Side-chain substitutions in a minibinder for a bacterial response regulator

The target is a bacterial response regulator transcription factor.

Target sequence: MIRVFLADDHAVVRRGIQSLLETTGEMTVIATASDGREVLQSPLLAACEVLVLDLSLPRVSGSEVLRQVHARLPALPVLILSMYPEDQHGLHLLREGAAAYLSKDRSPEELIAAIRALARGERYLTDLIAGKALHDHDRAGPPHERLTAREHQVFLLIIQGRTVAEIAAELDLHSSTVSNNLRQIKAKLGACSLGELVGYAHRAGLAG

Starting binder sequence: MSERQRRELDELVRELKEMVERYRRGEGSRSELKHVIWLLRLLIEYSPDNREEARRLKREAERMLQ

Here is the predicted structure of the unmutated complex.
């Protein structure tokens, strides 16, 4: 039985995925979480063979969960499952250590196939992500891929509605440092306001 | 498929139906309805007993997003 940890903030989605995986007779959901803090604090995180992780988790985002899980448990494959298209987030998250990225518009069979591959120690790439990886080898990617690691952290937190003070506290930074990061993010993304940053995030499929 | 699994899938269909009805009354979000559609695709494939109802609900939900 492949032991799966499932993190998604929608109860109906967690129940639906659990029912799907259990119909295979080869997978079991050993733990669930409705937010990113629950994932990071779970005593069952080291006991699972695959983490299925939604990006749009409250408290600690799915991308931050990915970073922390990959740092602590580098052998644990993480499958990102998101409502957003693969060509907007997928390559960046794979570069940060995700073993797979699937859009929720993919067939259920692909979710099962991805979990099987990850449990064997393989990666799972869709045709769309593989094509984008080849294309980006030859040219610059979307503007948000030019953000530094810190700028990317600040950007994801600001579009989730965190204040500068909350971001500063969470990242252990001075508020002036966060404000400077936001200035650089706005410049790199061509945005003049927080509203334009949120608009960019929606167009790029980064708002979850 | 066990009897427990069948009951869980039947309960899921009832919950998804209620979510479609709530959206029709203006009480849900487009994001929530998109999740419902994705889960109905699961049911069409993996729940023979619910396949016809899941197809009907999915078509209804898709029309509501248009």
């Amino acid at each position: 039985m492949i032991r799966v940890f499932l993190a998604d903030d929608h109860a109906v989605v967690r129940r639906g995925i659990q029912s799907l995986l259990e119909t295979t007779g080869e997978m079991t959901v050993i733990a669930t979480a409705s937010d990113g803090r629950e994932v990071l604090q779970s005593p069952l995180l080291a006991a699972c063979e695959v983490l299925v992780l939604d990006l749009s988790l409250p408290r600690v985002s799915g991308s931050e969960v990915l970073r922390q899980v990959h740092a602590r448990l580098p052998a644990l494959p993480v499958l990102i499952l998101s409502m957003y298209p693969e060509d907007q987030h997928g390559l960046h998250l794979l570069r940060e250590g995700a073993a797979a990225y699937l859009s929720k518009d993919r067939s259920p069979e692909e979710l099962i196939a991805a979990i099987r591959a990850l449990a064997r120690g393989e990666r799972y790439l869709t045709d769309l992500i593989a094509g984008k990886a080849l294309h980006d080898h030859d040219r610059a990617g979307p503007p948000h891929e030019r953000l530094t690691a810190r700028e990317h952290q600040v950007f994801l937190l600001i579009i989730q509605g965190r204040t500068v003070a909350e971001i500063a506290a969470e990242l252990d930074l001075h508020s002036s440092t966060v404000s400077n990061n936001l200035r650089q993010i706005k410049a790199k993304l061509g945005a003049c306001s927080l509203g334009e940053l949120v608009g960019y995030a929606h167009r790029a499929g980064l708002a979850g | 498929m066990s009897e427990r699994q069948r009951r869980e899938l039947d309960e899921l269909v009832r919950e998804l139906k209620e979510m479609v009805e709530r959206y029709r009354r203006g009480e849900g979000s487009r994001s929530e309805l998109k999740h419902v559609i994705w889960l109905l695709r699961l049911l069409i494939e993996y729940s023979p007993d619910n396949r016809e109802e899941a197809r009907r609900l999915k078509r209804e939900a898709e029309r509501m997003l248009q």

Every structure and binding effect described here is a computational prediction, not a measurement.

Mutant 1. The starting binder, which serves as the first reference, receives E15R and L42M. E15, on its first helix, packs against target V12 and forms a salt bridge with target R15; L42, on its second, rests on target L20 and P108. Introducing the pair is predicted to lower binding. M42 keeps the leucine's partners and binder H35 gains contact with target H10, but the new arginine faces target R15. Repulsion in place of attraction is the likely cost.

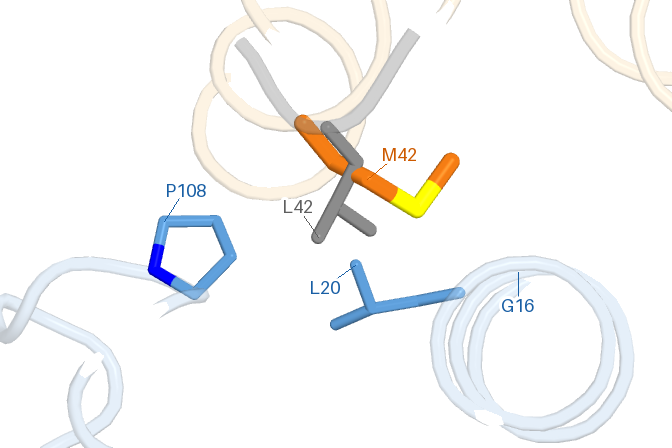
L42M beside target G16, L20 and P108, with the old side chain in gray, the new one in orange and target residues in blue. Throughout, dashed lines are the polar contacts of just the one model drawn; only those that persist from model to model count as bonds in the text.

Mutant 2. L12A shortens a first-helix leucine that lies on target G16, and Y46F removes the hydroxyl from a second-helix tyrosine touching target L20, P108 and I112. With these in place, the binder is expected to bind far worse, and no reliable bound structure emerges. Glycine offers no side chain, so alanine may be too short to cover it, although the two effects cannot be separated.

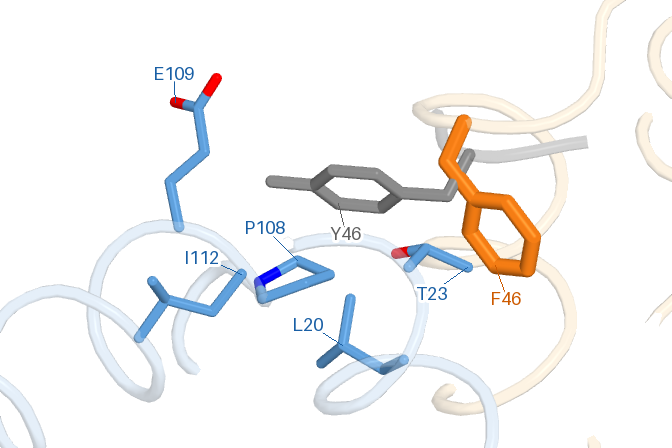
Y46F, with the mutant laid onto the reference pose, near target L20, P108 and I112.

Mutant 3. H35D and R41K both fall on the second helix. H35 packs against target V13, M83 and K104 and hydrogen-bonds to that lysine, while R41 lies against target D105 and bonds to its backbone. The mutant is predicted to roughly match the reference, which stands. D35 retains target V13 and forms a salt bridge with K104 and a hydrogen bond to H10, but approaches the like-charged D8. K41 only grazes target D105 and P108. Gains and losses may cancel.

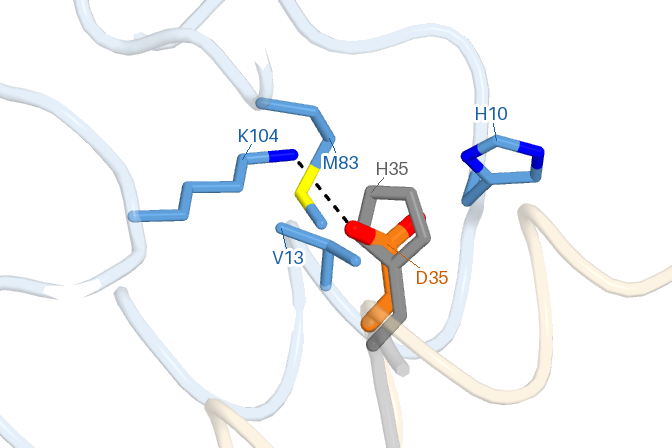
H35D among target H10, V13, M83 and K104.

Mutant 4. H35Y and R41L replace the same two residues, the histidine against target V13, M83 and K104 and the arginine at target D105. Introducing them is predicted to lower binding sharply. The placement of the binder is too uncertain to assign contacts. Tyrosine may crowd the histidine's site, and leucine has no side-chain donor for the target backbone.

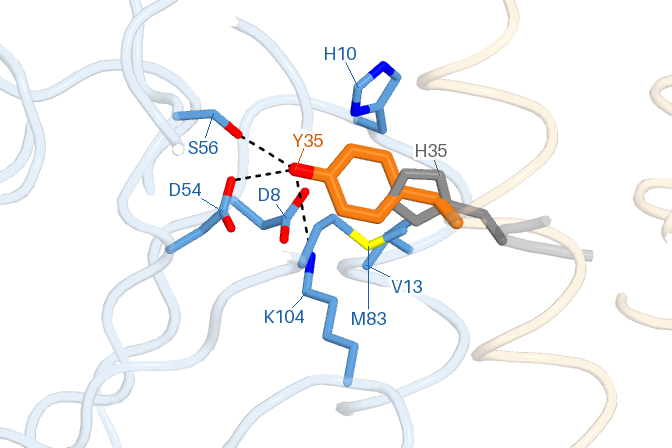
H35Y with target D8, H10, V13, M83 and K104.

Mutant 5. V13L alters a first-helix residue with no persistent target contact. W38F alters a second-helix tryptophan that touches target I17, L81 and K104 and hydrogen-bonds to the backbone of K104 and R106. In the model, this binder binds better, and it becomes the reference. L13 makes no lasting contact either, and F38 keeps only target I17 and K104. Binder L42 now reaches target I17, R41 trades its backbone bond for a salt bridge with target D105, and R4 loses its bridge to target E22. The smaller ring may let the helix settle more closely, though L13 could contribute through the binder's own packing.

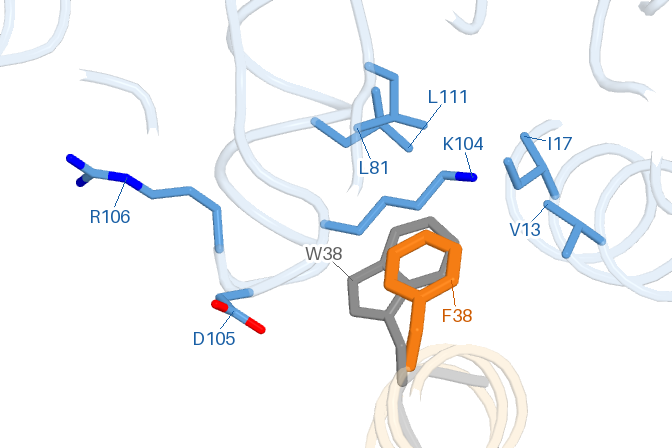
W38F near target I17, L81, K104 and R106.

Mutant 6. K34D reverses the charge of a second-helix residue resting on target M83, and Y46F changes the ring against target L20, P108 and I112. The predicted performance is about equal to that of the reference, which is retained. Both new residues keep these partners, although binder R41 loses its bridge to target D105. The Y46 hydroxyl appears dispensable, which points toward L12A as the trouble in mutant 2.

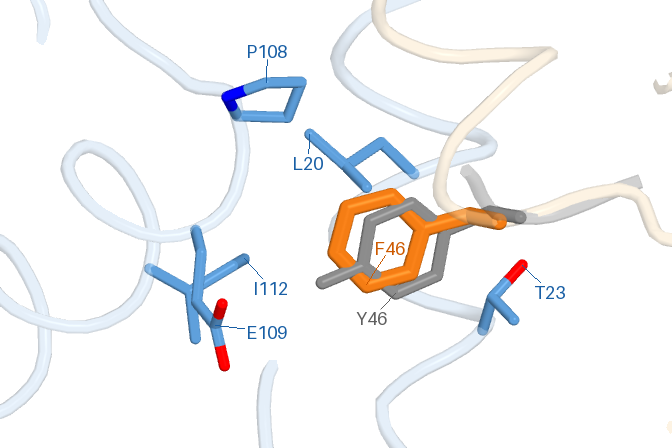
Y46F against target L20, P108 and I112.

Mutant 7. L39F and E45Y add two rings to the second helix. L39 fits against target V12, V13 and G16; E45 touches target P108 and sits near the like-charged E109. Introducing both is predicted to weaken binding greatly, with no dependable pose. The helical surface around target G16 may leave too little room for phenylalanine, but the tyrosine could also be responsible.

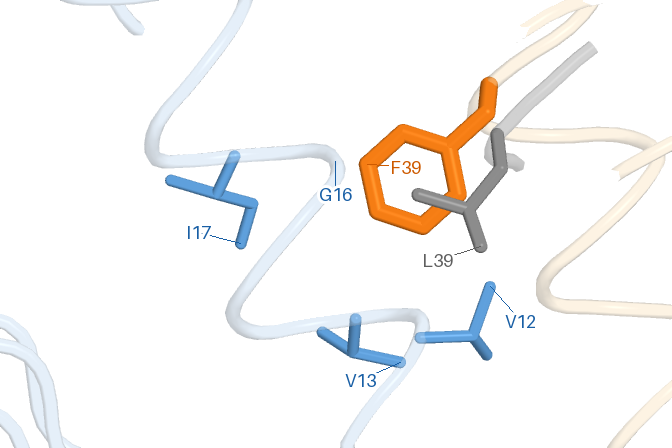
L39F beside target V12, V13, G16 and I17.

Mutant 8. E15N neutralizes the glutamate that contacts target V12 and R15, and E45Y again replaces the one by target P108 and E109. The binder is expected to bind far worse. N15 holds no stable contact, whereas Y45 packs on target P108 and E109 and hydrogen-bonds to the latter. Binder L9 gains target L20 and T23, while R41 loses its salt bridge and L42 leaves target I17. As in mutant 1, losing the charge pair with target R15 is a likely cause, though Y45 remains suspect.

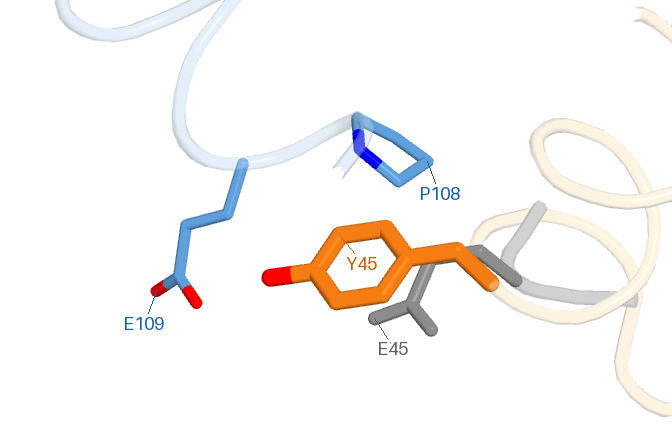
E45Y next to target P108 and E109.

Mutant 9. L42I changes the branching of the residue on target I17, L20 and P108, and Y46F alters its neighbor on target L20, P108 and I112. With both in place, the binder is predicted to outperform the reference and replaces it. I42 keeps target L20 and P108 but leaves I17, F46 keeps the tyrosine's partners, and binder R41 gains target P108. A subtly better fit around the proline is possible, but the contacts do not clearly explain the gain.

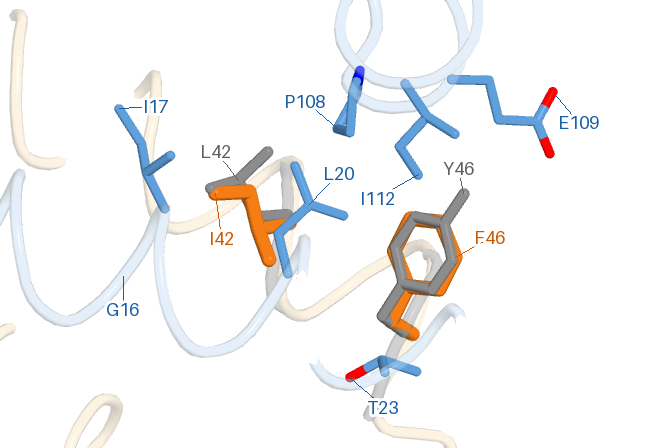
Y46F and L42I with target I17, L20, P108 and I112.

Mutant 10. H35G removes the side chain lying against target V13, M83 and K104, and E45S shortens the glutamate beside target E109. Introducing them is predicted to reduce binding greatly. G35 merely brushes target M83, while S45 hydrogen-bonds to target E109. That bond probably cannot repay the lost packing and the missing bond to target K104, and glycine also tends to destabilize helices.

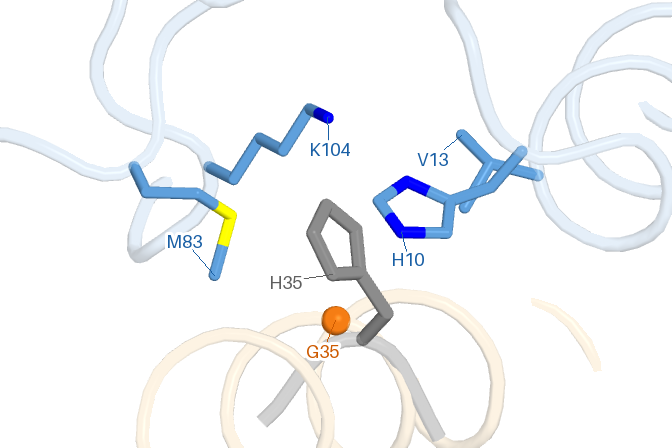
H35G near target H10, V13, M83 and K104.

Mutant 11. F38L replaces the ring on target I17 and K104, and L39I reshapes the residue on target V12, V13 and G16. Modelled binding is worse. I39 keeps its predecessor's partners, but L38 no longer reaches target I17. Binder R41 moves its backbone bond from target K104 to D105 and leaves P108, while binder L16 and H35 pick up target V12 and H10, respectively. Leucine may underfill a site that either aromatic residue spans.

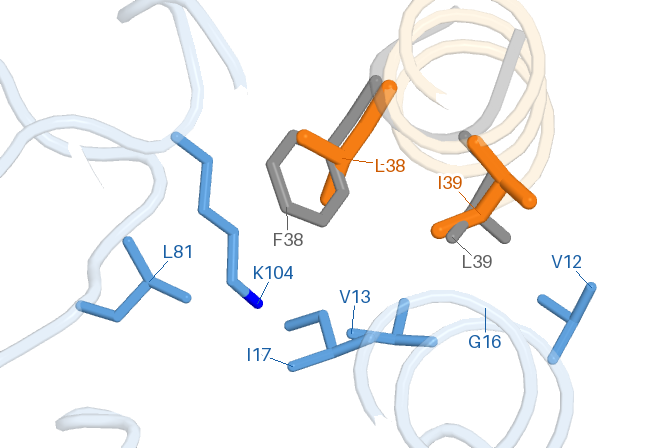
L39I and F38L among target V12, V13, G16, I17 and K104.

Mutant 12. L9Y enlarges a first-helix residue that only skims target S19, and E15P replaces the glutamate contacting target V12 and R15. The mutant is predicted to fall far short of the reference, and its bound position is unresolved. Proline removes the acid and probably disrupts the helix, so little can be learned about Y9.

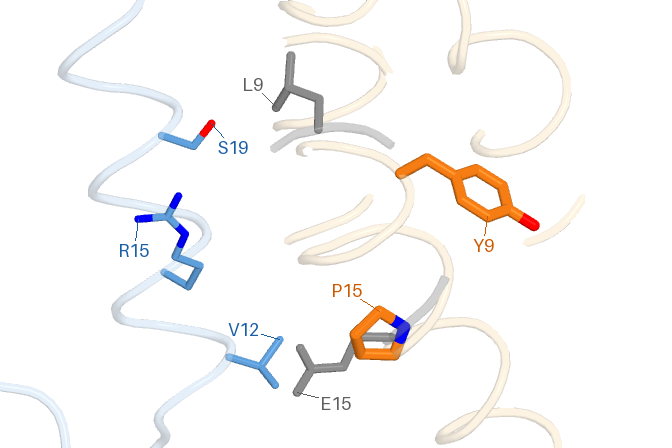
E15P and L9Y with target V12, R15 and S19.

Mutant 13. R4Y replaces an arginine near the start of the first helix, which in the current reference again bridges to target E22. E15D shortens the acid at target V12 and R15. Introducing both is predicted to leave binding about intact, and the reference stays. Y4 finds no regular partner, and binder E8 is no longer close to the like-charged target E22. D15 loses target V12 but keeps the salt bridge, suggesting that charge matters more here than length.

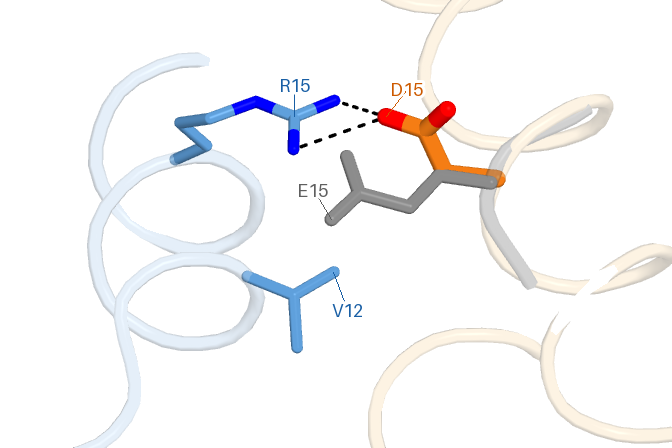
E15D beside target V12 and R15.

Mutant 14. L9F places a ring where leucine skims target S19, and F46Y restores the hydroxyl on the ring touching target L20, P108 and I112. This binder is expected to bind better and becomes the reference. F9 packs on target S19 and T23, and binder E8 gains a hydrogen bond to S19. Y46 keeps target L20 and P108 but not I112. Wider coverage of the target helix by F9 is a plausible explanation, though neither substitution is tested alone.

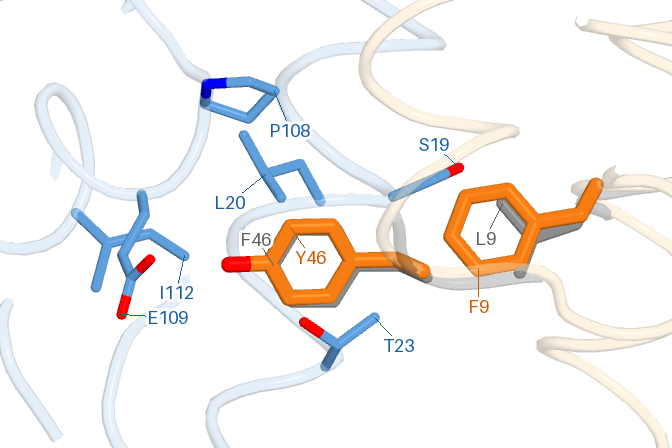
F46Y and L9F with target S19, L20, T23, P108 and I112.

Mutant 15. L16W enlarges a first-helix residue in slight contact with target V12. R41Y replaces the arginine that bonds to the backbone of target K104 and packs on D105 and P108. The binder is predicted to underperform the reference by a wide margin, and no trustworthy complex is obtained. Tryptophan may crowd the binder's helices, and tyrosine may suit the polar target loop poorly, as leucine may in mutant 4.

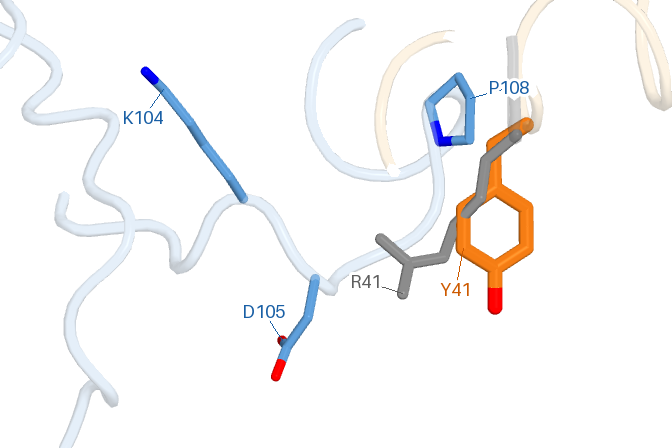
R41Y by target K104, D105 and P108.

Mutant 16. R4V replaces the arginine paired with target E22, and E45Q neutralizes the glutamate on target P108. Introducing them is predicted to leave binding essentially unchanged, so neither is kept. V4 makes no sustained contact, and Q45 still rests on the proline. Both charges appear dispensable.

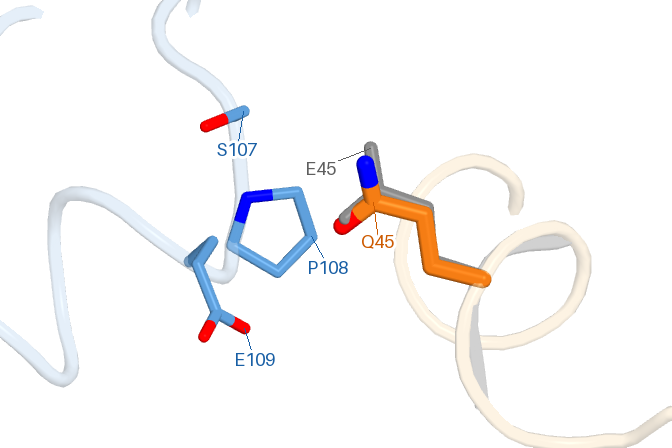
E45Q near target S107, P108 and E109.

The best design is mutant 14, which carries L9F, V13L, W38F and L42I. It is predicted to bind far better than the starting binder, and its interface is modelled with confidence.

Final binder sequence: MSERQRREFDELLRELKEMVERYRRGEGSRSELKHVIFLLRILIEYSPDNREEARRLKREAERMLQ

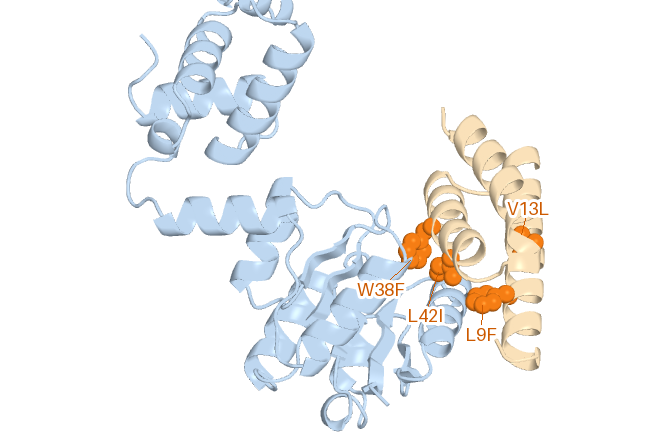
The final complex, with the target in pale blue, the binder in pale orange and side chains that differ from the start as orange spheres.

The predictions favor a hydrophobic binder face covering the target helix from V12 to T23 and extending to P108. Suitable residues are phenylalanine at binder position 38 against target I17 and K104, leucine at 39 over target V12, V13 and G16, and isoleucine at 42 with either tyrosine or phenylalanine at 46 against target L20 and P108. Phenylalanine at 9 extends the cover to target S19 and T23.

Around this face, the models favor an acid at binder position 15 for target R15, histidine or aspartate at 35 to engage target K104, and arginine or perhaps lysine at 41 by the K104–D105 loop. Position 45 accepts glutamate or glutamine, and the charges at 4 and 34 seem to matter little.

The predictions argue against losing the acid at binder position 15, shrinking 12, reducing 35 to glycine or 38 to leucine, putting leucine or tyrosine at 41, and placing bulky rings at 16, 35, 39 or 45. Because every mutant carries two substitutions, each of these preferences remains an inference.